Engineer: A tryptophan sits in a loop just past a helix of our target, an Actinomycetes flavin reductase family protein. The target sequence is MTSPAHETVGAEHLRRLLRRWATTVTVVTAAGDGRPFGFTATSFTSVSLRPPVMSFCVDRGSSSWTMLREAEHVAVHVLDAGQADLARTFATRGIDRFAATGWRPGPYGVPLLPRSLAWLVCHVSARIPAGDHVIVLAEPLEAQIGDGSPLLYHDGQYAALA

The starting minibinder, with 89 residues, is DDEEEEYEELFKKLEEKVRNNPFTEKTILEIFDILQEAYKKSPNMLARLIERFLEENKDDERKIRFVIHLARIFLKAMEGFPDFFEEDQ

Folding the sequences together gives this model.
């Protein structure tokens, strides 16, 4: 009995407020024990320009966190508007996410996926516990930016710019 | 009146921490402390803080997205709302 009805109503207001904002859909990849792993992240954002620092979060109970706990480097792939199926693949448990998707080793051994709108190869600089998630801070070391429009996540759904 | 003073104090702290650059682990944890203090008073106080921050900083997309990001993480942890992130299914 820790959530009075008044506080619950106020929390629902916060939920509605925070759902309004679209986010960029990314796939984060890393190598562990010679194998690629990766997952879809919709929490990727810039938090500093000087120095350049990016953040994303990961559920502490996920298999993705198990692999990220020790990773020194990650690749963050900003997905193109046409890549919703790729985003779903990297959000689906119990499949070989890399079987249908080509990949190659990139800098520091991180897996690079083809045809993303952009990718960033980053050094993981911090892992900050926050409830049931961990906030990962990452410093970009190398990037490639292509043409196109980003895949967005808004109000619980994939979307594209109008 | 005392609640309004607390609100104004928390808002000034939030503005100060977000204005400082670069964002670091220390600054992120301090911002979470501010969000937690507001939420402990009431979810409505946290909503006021966030809405005002968004309005007053609407020309700085980076700051806005970062504060929204932290608030989503905080609220998911406190209330268990699942709809903010596409995660492993």
């Amino acid at each position: 009995m820790t959530s009075p009805a008044h506080e619950t109503v106020g929390a629902e207001h916060l939920r509605r407020l925070l759902r309004r904002w679209a986010t960029t859909v990314t796939v984060v990849t890393a190598a562990g024990d010679g194998r690629p792993f990766g997952f879809t992240a919709t929490s990727f954002t810039s938090v500093s320009l000087r120095p350049p620092v990016m953040s994303f979060c990961v559920d502490r109970g996920s298999s993705s966190w198990t692999m990220l706990r020790e990773a020194e480097h990650v690749a963050v792939h900003v997905l193109d508007a046409g890549q919703a199926d790729l985003a779903r693949t990297f959000a689906t448990r119990g499949i070989d996410r890399f079987a249908a998707t080509g990949w190659r080793p990139g800098p520091y051994g991180v897996p690079l996926l083809p045809r993303s709108l952009a990718w960033l190869v980053c050094h993981v600089s911090a892992r900050i516990p926050a409830g049931d998630h961990v906030i990962v801070l990452a410093e970009p070391l190398e990037a490639q930016i292509g043409d196109g429009s980003p895949l967005l996540y808004h109000d619980g759904q994939y979307a594209a710019l109008a | 009146d005392d609640e309004e003073e607390e609100y104004e104090e928390l808002f000034k702290k939030l503005e100060e921490k977000v204005r400082n650059n670069p964002f670091t682990e220390k600054t992120i944890l301090e911002i979470f402390d501010i969000l937690q203090e507001a939420y402990k008073k009431s979810p409505n106080m946290l909503a006021r803080l966030i809405e005002r921050f968004l309005e007053e900083n609407k020309d700085d997309e980076r700051k806005i997205r970062f504060v929204i990001h932290l608030a989503r993480i905080f609220l998911k942890a406190m209330e268990g709302f699942p709809d903010f992130f596409e995660e492993d299914q």

How do they meet?

Analyst: All structures and binding effects here are computed, and none is measured. The binder's helices cover that tryptophan, W21, the target's helical L14, L17 and L18, and neighboring strands. Its acidic, aromatic tail runs from target R15 and R19 toward Y153 and R97.

Engineer: What happens if the binder takes N21D, R72K, K76I and F81D?

Analyst: The mutant is predicted to bind more weakly, and its pose is uncertain. In the parent sequence, R72 hydrogen-bonds to the backbone of target L18 and W21, K76 pairs with target D132, and F81 rests against target A11 and R15. Isoleucine cannot form that salt bridge, but any of the mutations could contribute.

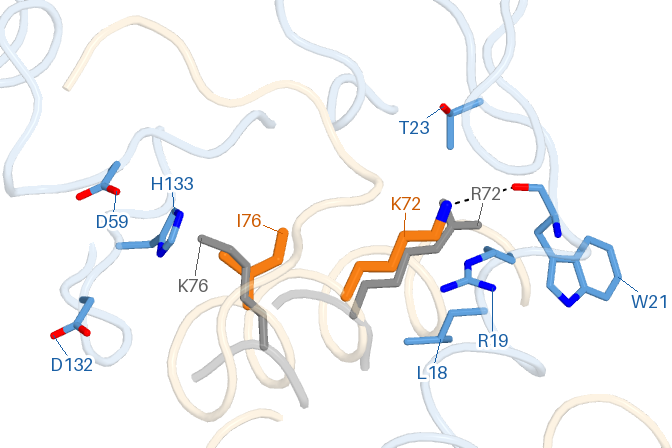
R72K and K76I near target L18, W21 and D132, with old side chains gray, new ones orange and target residues blue. Dashes in these pictures mark polar contacts in a single prediction; some don't hold up in repeat predictions, and the text doesn't count them.

Engineer: How about E25Y, I28V, A71K and E86G?

Analyst: They are predicted to be very harmful, leaving no reliable pose. Binder E25 and I28 originally lie against target I128, and A71 against target L18, where lysine may be too bulky. Glycine removes the tail side chain that reaches target Y153 and Y158.

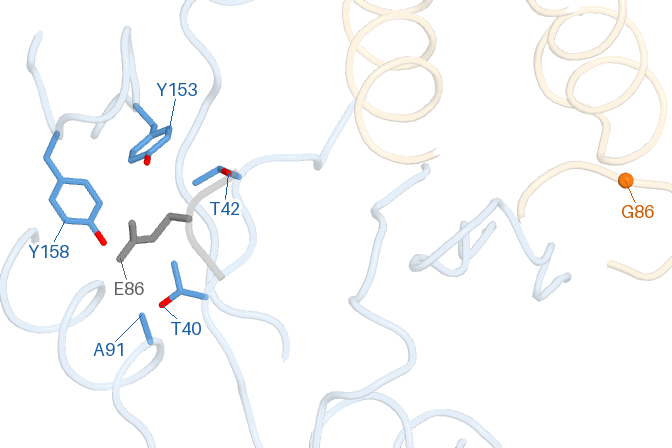
E86G overlaid on the earlier pose, near target T42, Y153 and Y158.

Engineer: And L46P, F66M, L75A and F85V?

Analyst: Predicted binding drops sharply, again without a dependable placement. Binder L46 and L75 normally cover target L14, F66 meets target V47, and F85 meets target S43 and C57. Proline may disrupt helix 3, while alanine and valine offer less nonpolar surface.

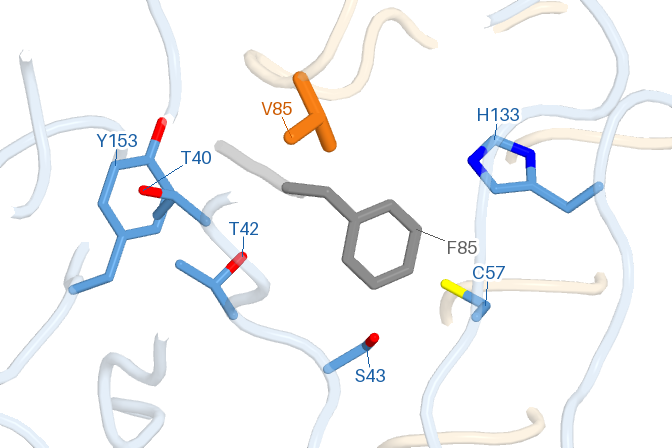
F85V overlaid on the earlier pose, near target S43, C57 and H133.

Engineer: What do N21D, F81V, F84R and E86A do?

Analyst: This mutant underperforms in silico, and its position on the target is unresolved. Binder F84 lies against target R15, L18 and R19, so an arginine there may be repelled. The mutations at 81 and 86 also shorten contacting side chains, whereas binder N21 has no steady contact to lose.

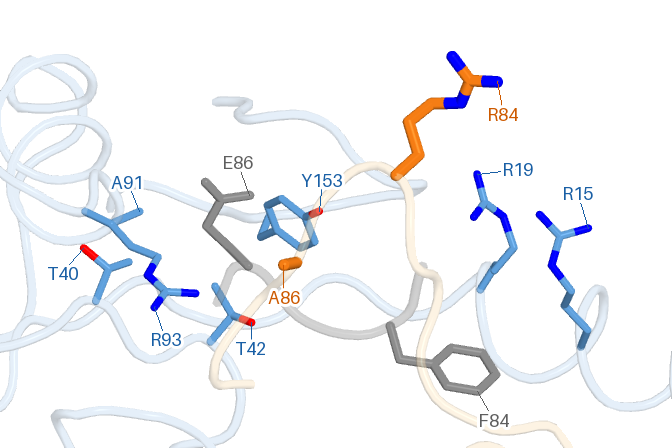
E86A and F84R overlaid on the earlier pose, near target R15, R19 and Y153.

Engineer: What about F23D, P43S and F66L?

Analyst: They are predicted to be harmless, with no clear gain. Binder position 23 lets go of target V47 and S48, but neighboring T24 picks up V47, and L66 still touches it. At the start of helix 3, S43 hydrogen-bonds to the backbone of target E7. Gains and losses may cancel, and the starting design remains the parent sequence.

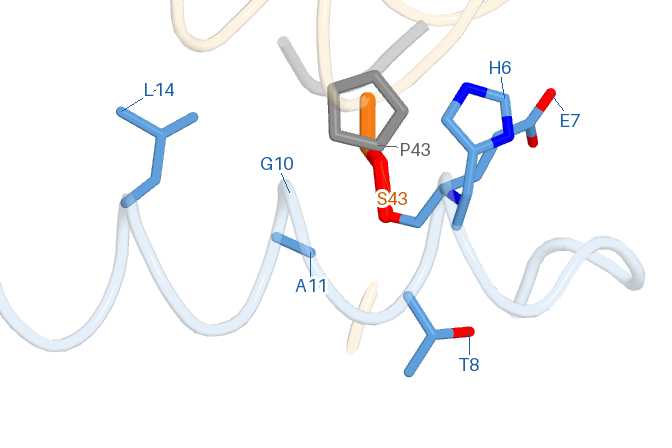
P43S beside target E7, G10 and A11.

Engineer: How do I68L, L70M and F85I fare?

Analyst: They are predicted to diminish binding, and no trustworthy pose emerges. In helix 4 of the parent sequence, I68 sits against target W21 and L70 only grazes target I135. The replacements are all nonpolar, so shape may matter, including the loss of the flat ring at 85.

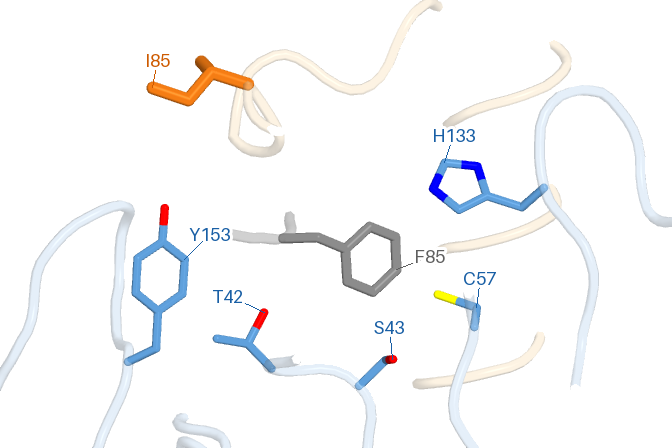
F85I overlaid on the earlier pose, near target S43, C57 and H133.

Engineer: Suppose we take F32Y, L54I and H69M.

Analyst: The modelled interface improves, and this becomes the parent sequence. Binder H69 hydrogen-bonds to target S43 and S55, whereas M69 lies against S43 and I135, and nearby binder I73 gains target A130 and H133. Binder Y32 keeps target A130 and I54 keeps W21, though they give up I135 and L17 respectively. Flexible methionine may suit this partly nonpolar sheet, but its effect is not isolated.

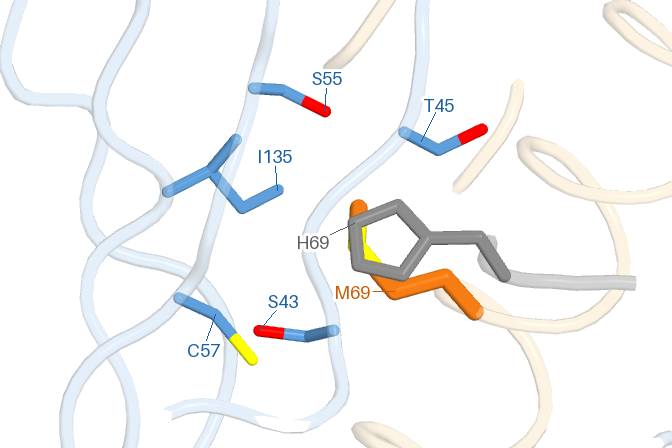
H69M among target S43, S55, C57 and I135.

Engineer: From there, what about A47I, F84M, E87H and Q89D?

Analyst: The mutant is predicted to bind much more weakly. Binder H87 lacks the glutamate's hydrogen bond to target H133, and E86 loses its hold on target T42 and Y158. Binder I47 and M84 keep their helix contacts, and D89 even gains a salt bridge to target R97, but that apparently cannot offset a rearranged tail.

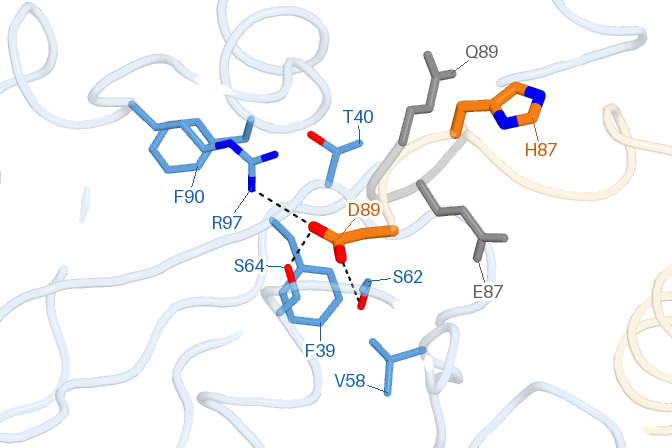
Q89D and E87H near target F39, S64 and R97, with the old binder overlaid on the new pose.

Engineer: And E51L, R65K and E79R?

Analyst: The modelled interface deteriorates badly. Binder L51 trades a hydrogen bond with target H13 for nonpolar contact with L14. K65 only brushes target W21, which the arginine lies against, and binder I54 loses W21 too. R79 finds no steady partner. Poorer coverage of the tryptophan is a plausible cause.

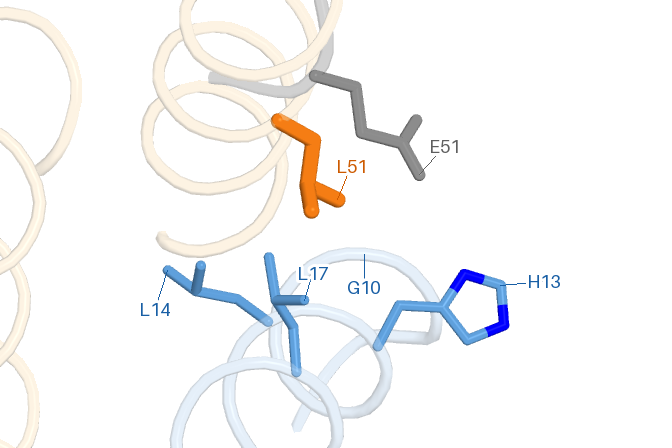
E51L beside target H13, L14 and L17.

Engineer: What comes of R72Q, F81V, E86D and E87Q?

Analyst: Together they are predicted to be harmful. Binder Q72 still bonds to the backbone of target L18 but no longer to W21. V81 leaves target R15, D86 falls short of target Y153 and Y158, and Q87 loses target H133. Binder K76 also parts from target D132, so the cost is probably shared.

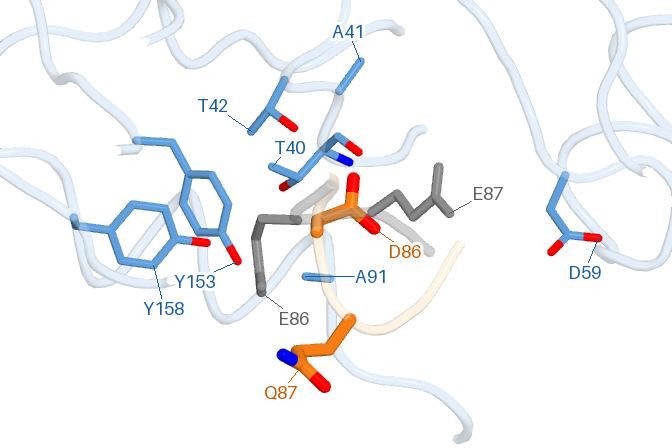
E86D and E87Q near target T42, D59, Y153 and Y158.

Engineer: How about S42A, E51M and F81Y?

Analyst: They are predicted to diminish binding greatly, with no credible pose. Methionine cannot replace the hydrogen bond from binder E51 to target H13, and tyrosine adds a hydroxyl to the ring beside target R15. Binder S42 has no steady contact. These modest differences do not explain so large a drop.

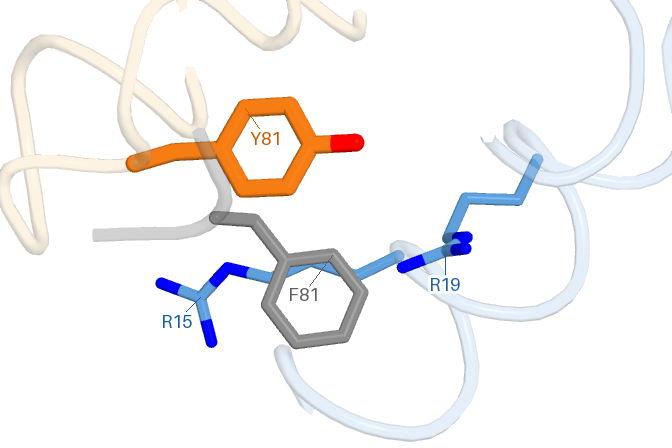
F81Y near target R15 and R19.

Engineer: What about I50V, R72L, E79M and E86W?

Analyst: This mutant underperforms severely in silico, and its placement is doubtful. Leucine at 72 cannot donate the arginine's hydrogen bonds to the target backbone, and valine shortens the side chain facing target L17. Tryptophan at 86 may crowd target Y153 and Y158, though that is conjecture.

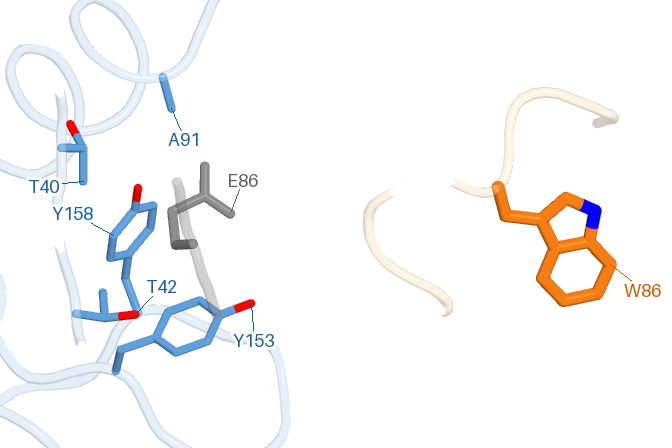
E86W overlaid on the earlier pose, near target T42, Y153 and Y158.

Engineer: And E51D, F85R and Q89Y?

Analyst: Much weaker binding is predicted. Binder D51 keeps the bond to target H13, but R85 abandons the phenylalanine's seat on target S43, C57 and H133. Y89 loses a backbone hydrogen bond with target A91, and binder D83 separates from target R19. A charged side chain probably suits the C57 patch poorly.

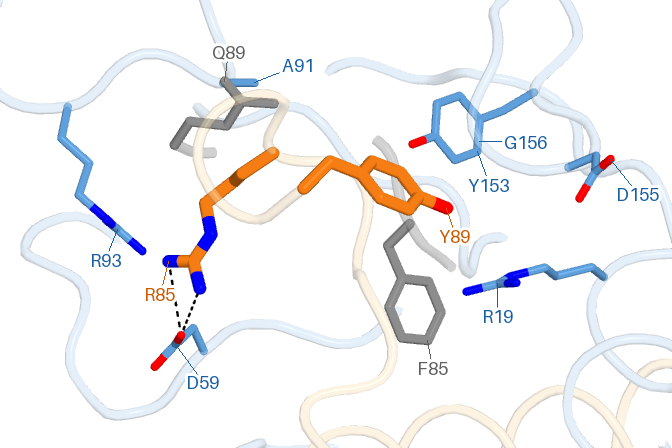
F85R and Q89Y near target D59, A91 and G156, with the old binder overlaid on the new pose.

Engineer: What do P43Q, I73H, E86L and E87S give?

Analyst: The modelled interface deteriorates. Binder H73 loses the isoleucine's contacts with target A130 and I135, S87 loses target H133, and the salt bridge from binder K76 to target D132 disappears. Yet Q43 gains a bond to the backbone of target A11, and L86 settles against target T40, T42, Y153 and Y158, so some mutations here may be tolerable.

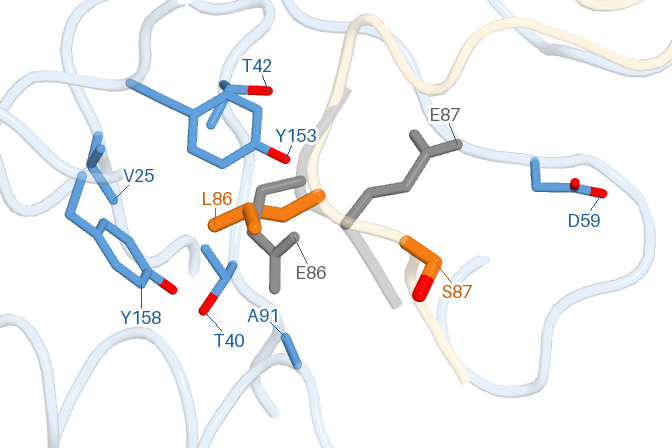
E86L and E87S near target T40, T42, D59 and Y153.

Engineer: How do D2K, R65N, M78Y and E86V fare?

Analyst: They are predicted to boost binding greatly, giving a new parent sequence. Binder N65 hydrogen-bonds to target W21 and T45, where arginine lies against W21 and bonds to the A22 backbone. Neighboring binder F66 gains target T45 and S55. V86 gives up the glutamate's hydrogen bonds but nestles among target T40, T42, A91 and Y153, perhaps sparing the cost of burying a charge. K2 and Y78 make no steady contact, and no single mutation can take the credit.

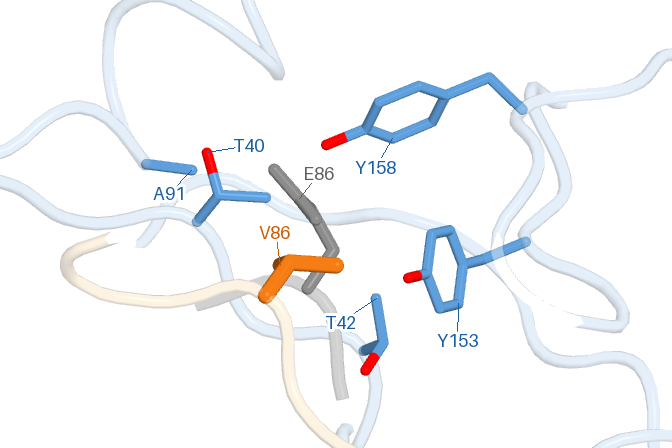
E86V among target T40, T42, A91 and Y153.

Engineer: On that parent sequence, what about Y32I, R62K, N65E and E87D?

Analyst: They are predicted to be strongly harmful. Binder E65 keeps a bond to target T45 but loses W21, I32 only skims target A130, and K62 loses target L49. The shorter D87 misses the backbone of target D59, to which E87 bonds despite their like charges. Reach may matter more than charge there.

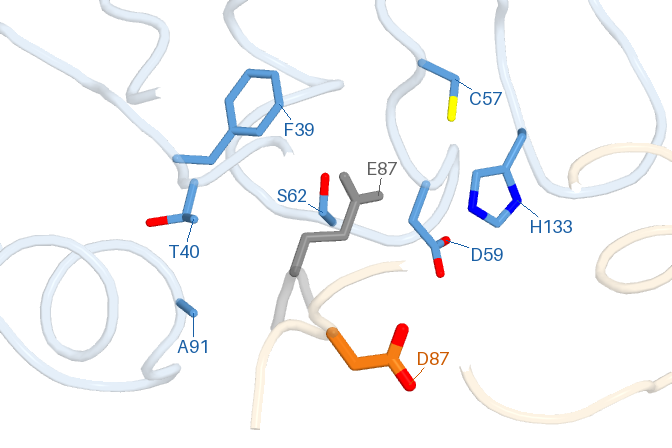
E87D near target D59, A91 and H133.

Engineer: And L29K, I54D, E61W and R62Q?

Analyst: The mutant falls far behind in silico. Binder K29 and D54 still touch target I128 and W21, but they put charges against nonpolar surfaces, which is probably costly. Q62 keeps target S46 and L49, W61 finds no steady partner, and binder F66 slips off target T45 and S55.

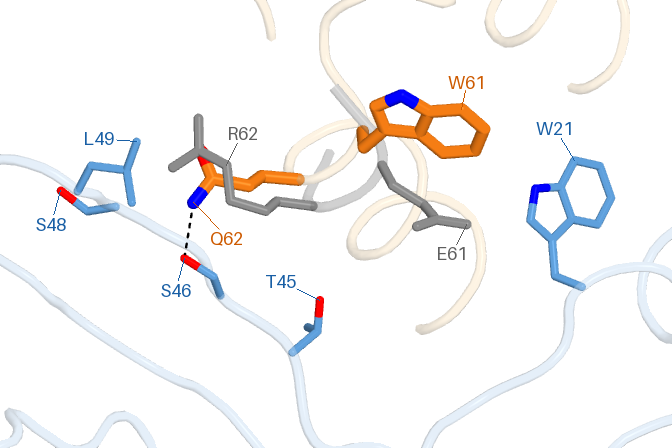
R62Q and E61W near target W21, S46 and L49.

Engineer: What happens with I73V, F84L and E87Q?

Analyst: Binding is predicted to weaken. Binder V73 no longer reaches target I135, L84 makes only glancing contact with target R15, L18 and R19, and Q87 loses the backbone of target D59. The smaller nonpolar side chains probably fill their sites less well.

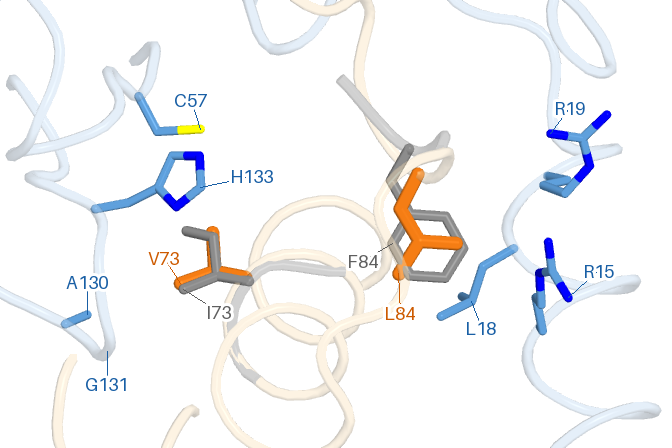
I73V and F84L near target R15, L18, R19, C57 and A130.

Engineer: Which design comes out best overall?

Analyst: The one carrying F32Y, L54I and H69M along with D2K, R65N, M78Y and E86V. It is predicted to bind far more tightly than the start, with a confidently modelled interface. Its sequence is DKEEEEYEELFKKLEEKVRNNPFTEKTILEIYDILQEAYKKSPNMLARLIERFIEENKDDERKINFVIMLARIFLKAYEGFPDFFVEDQ

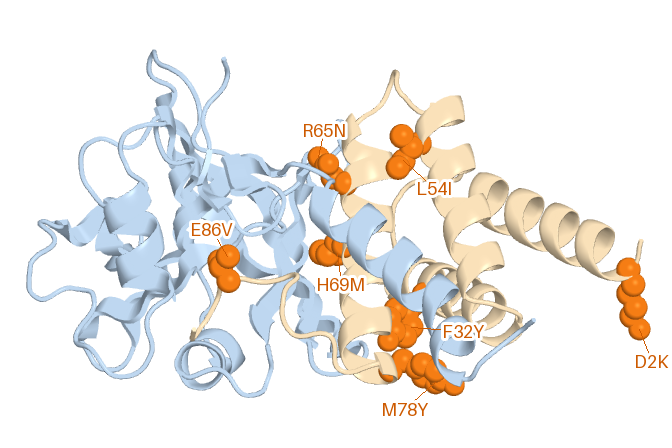
The final complex, with the target pale blue, the binder pale orange and side chains that differ from the start as orange spheres.

Engineer: So what does this target want from a binder?

Analyst: The predictions favor nonpolar cover for target L14, L17, L18 and W21, supplied by binder L46, I50, I54, I64, I68 and L75. Hydrogen bonds complete that patch, from binder N65 to target W21 and T45, and from R72 to the target backbone. Across the sheet they favor methionine at 69 and isoleucine at 73 against target C57 and I135, with binder K76 facing target D59 and D132.

In the tail they favor phenylalanines at 81, 84 and 85, a compact valine at 86, glutamate at 87, and aspartates at 83 and 88 to meet target R15, R19 and R97. Because the mutations come in groups, each preference is an inference. The predictions argue against putting charges on nonpolar patches, shortening the side chains at 73 and 87, and replacing R72 or the tail's rings.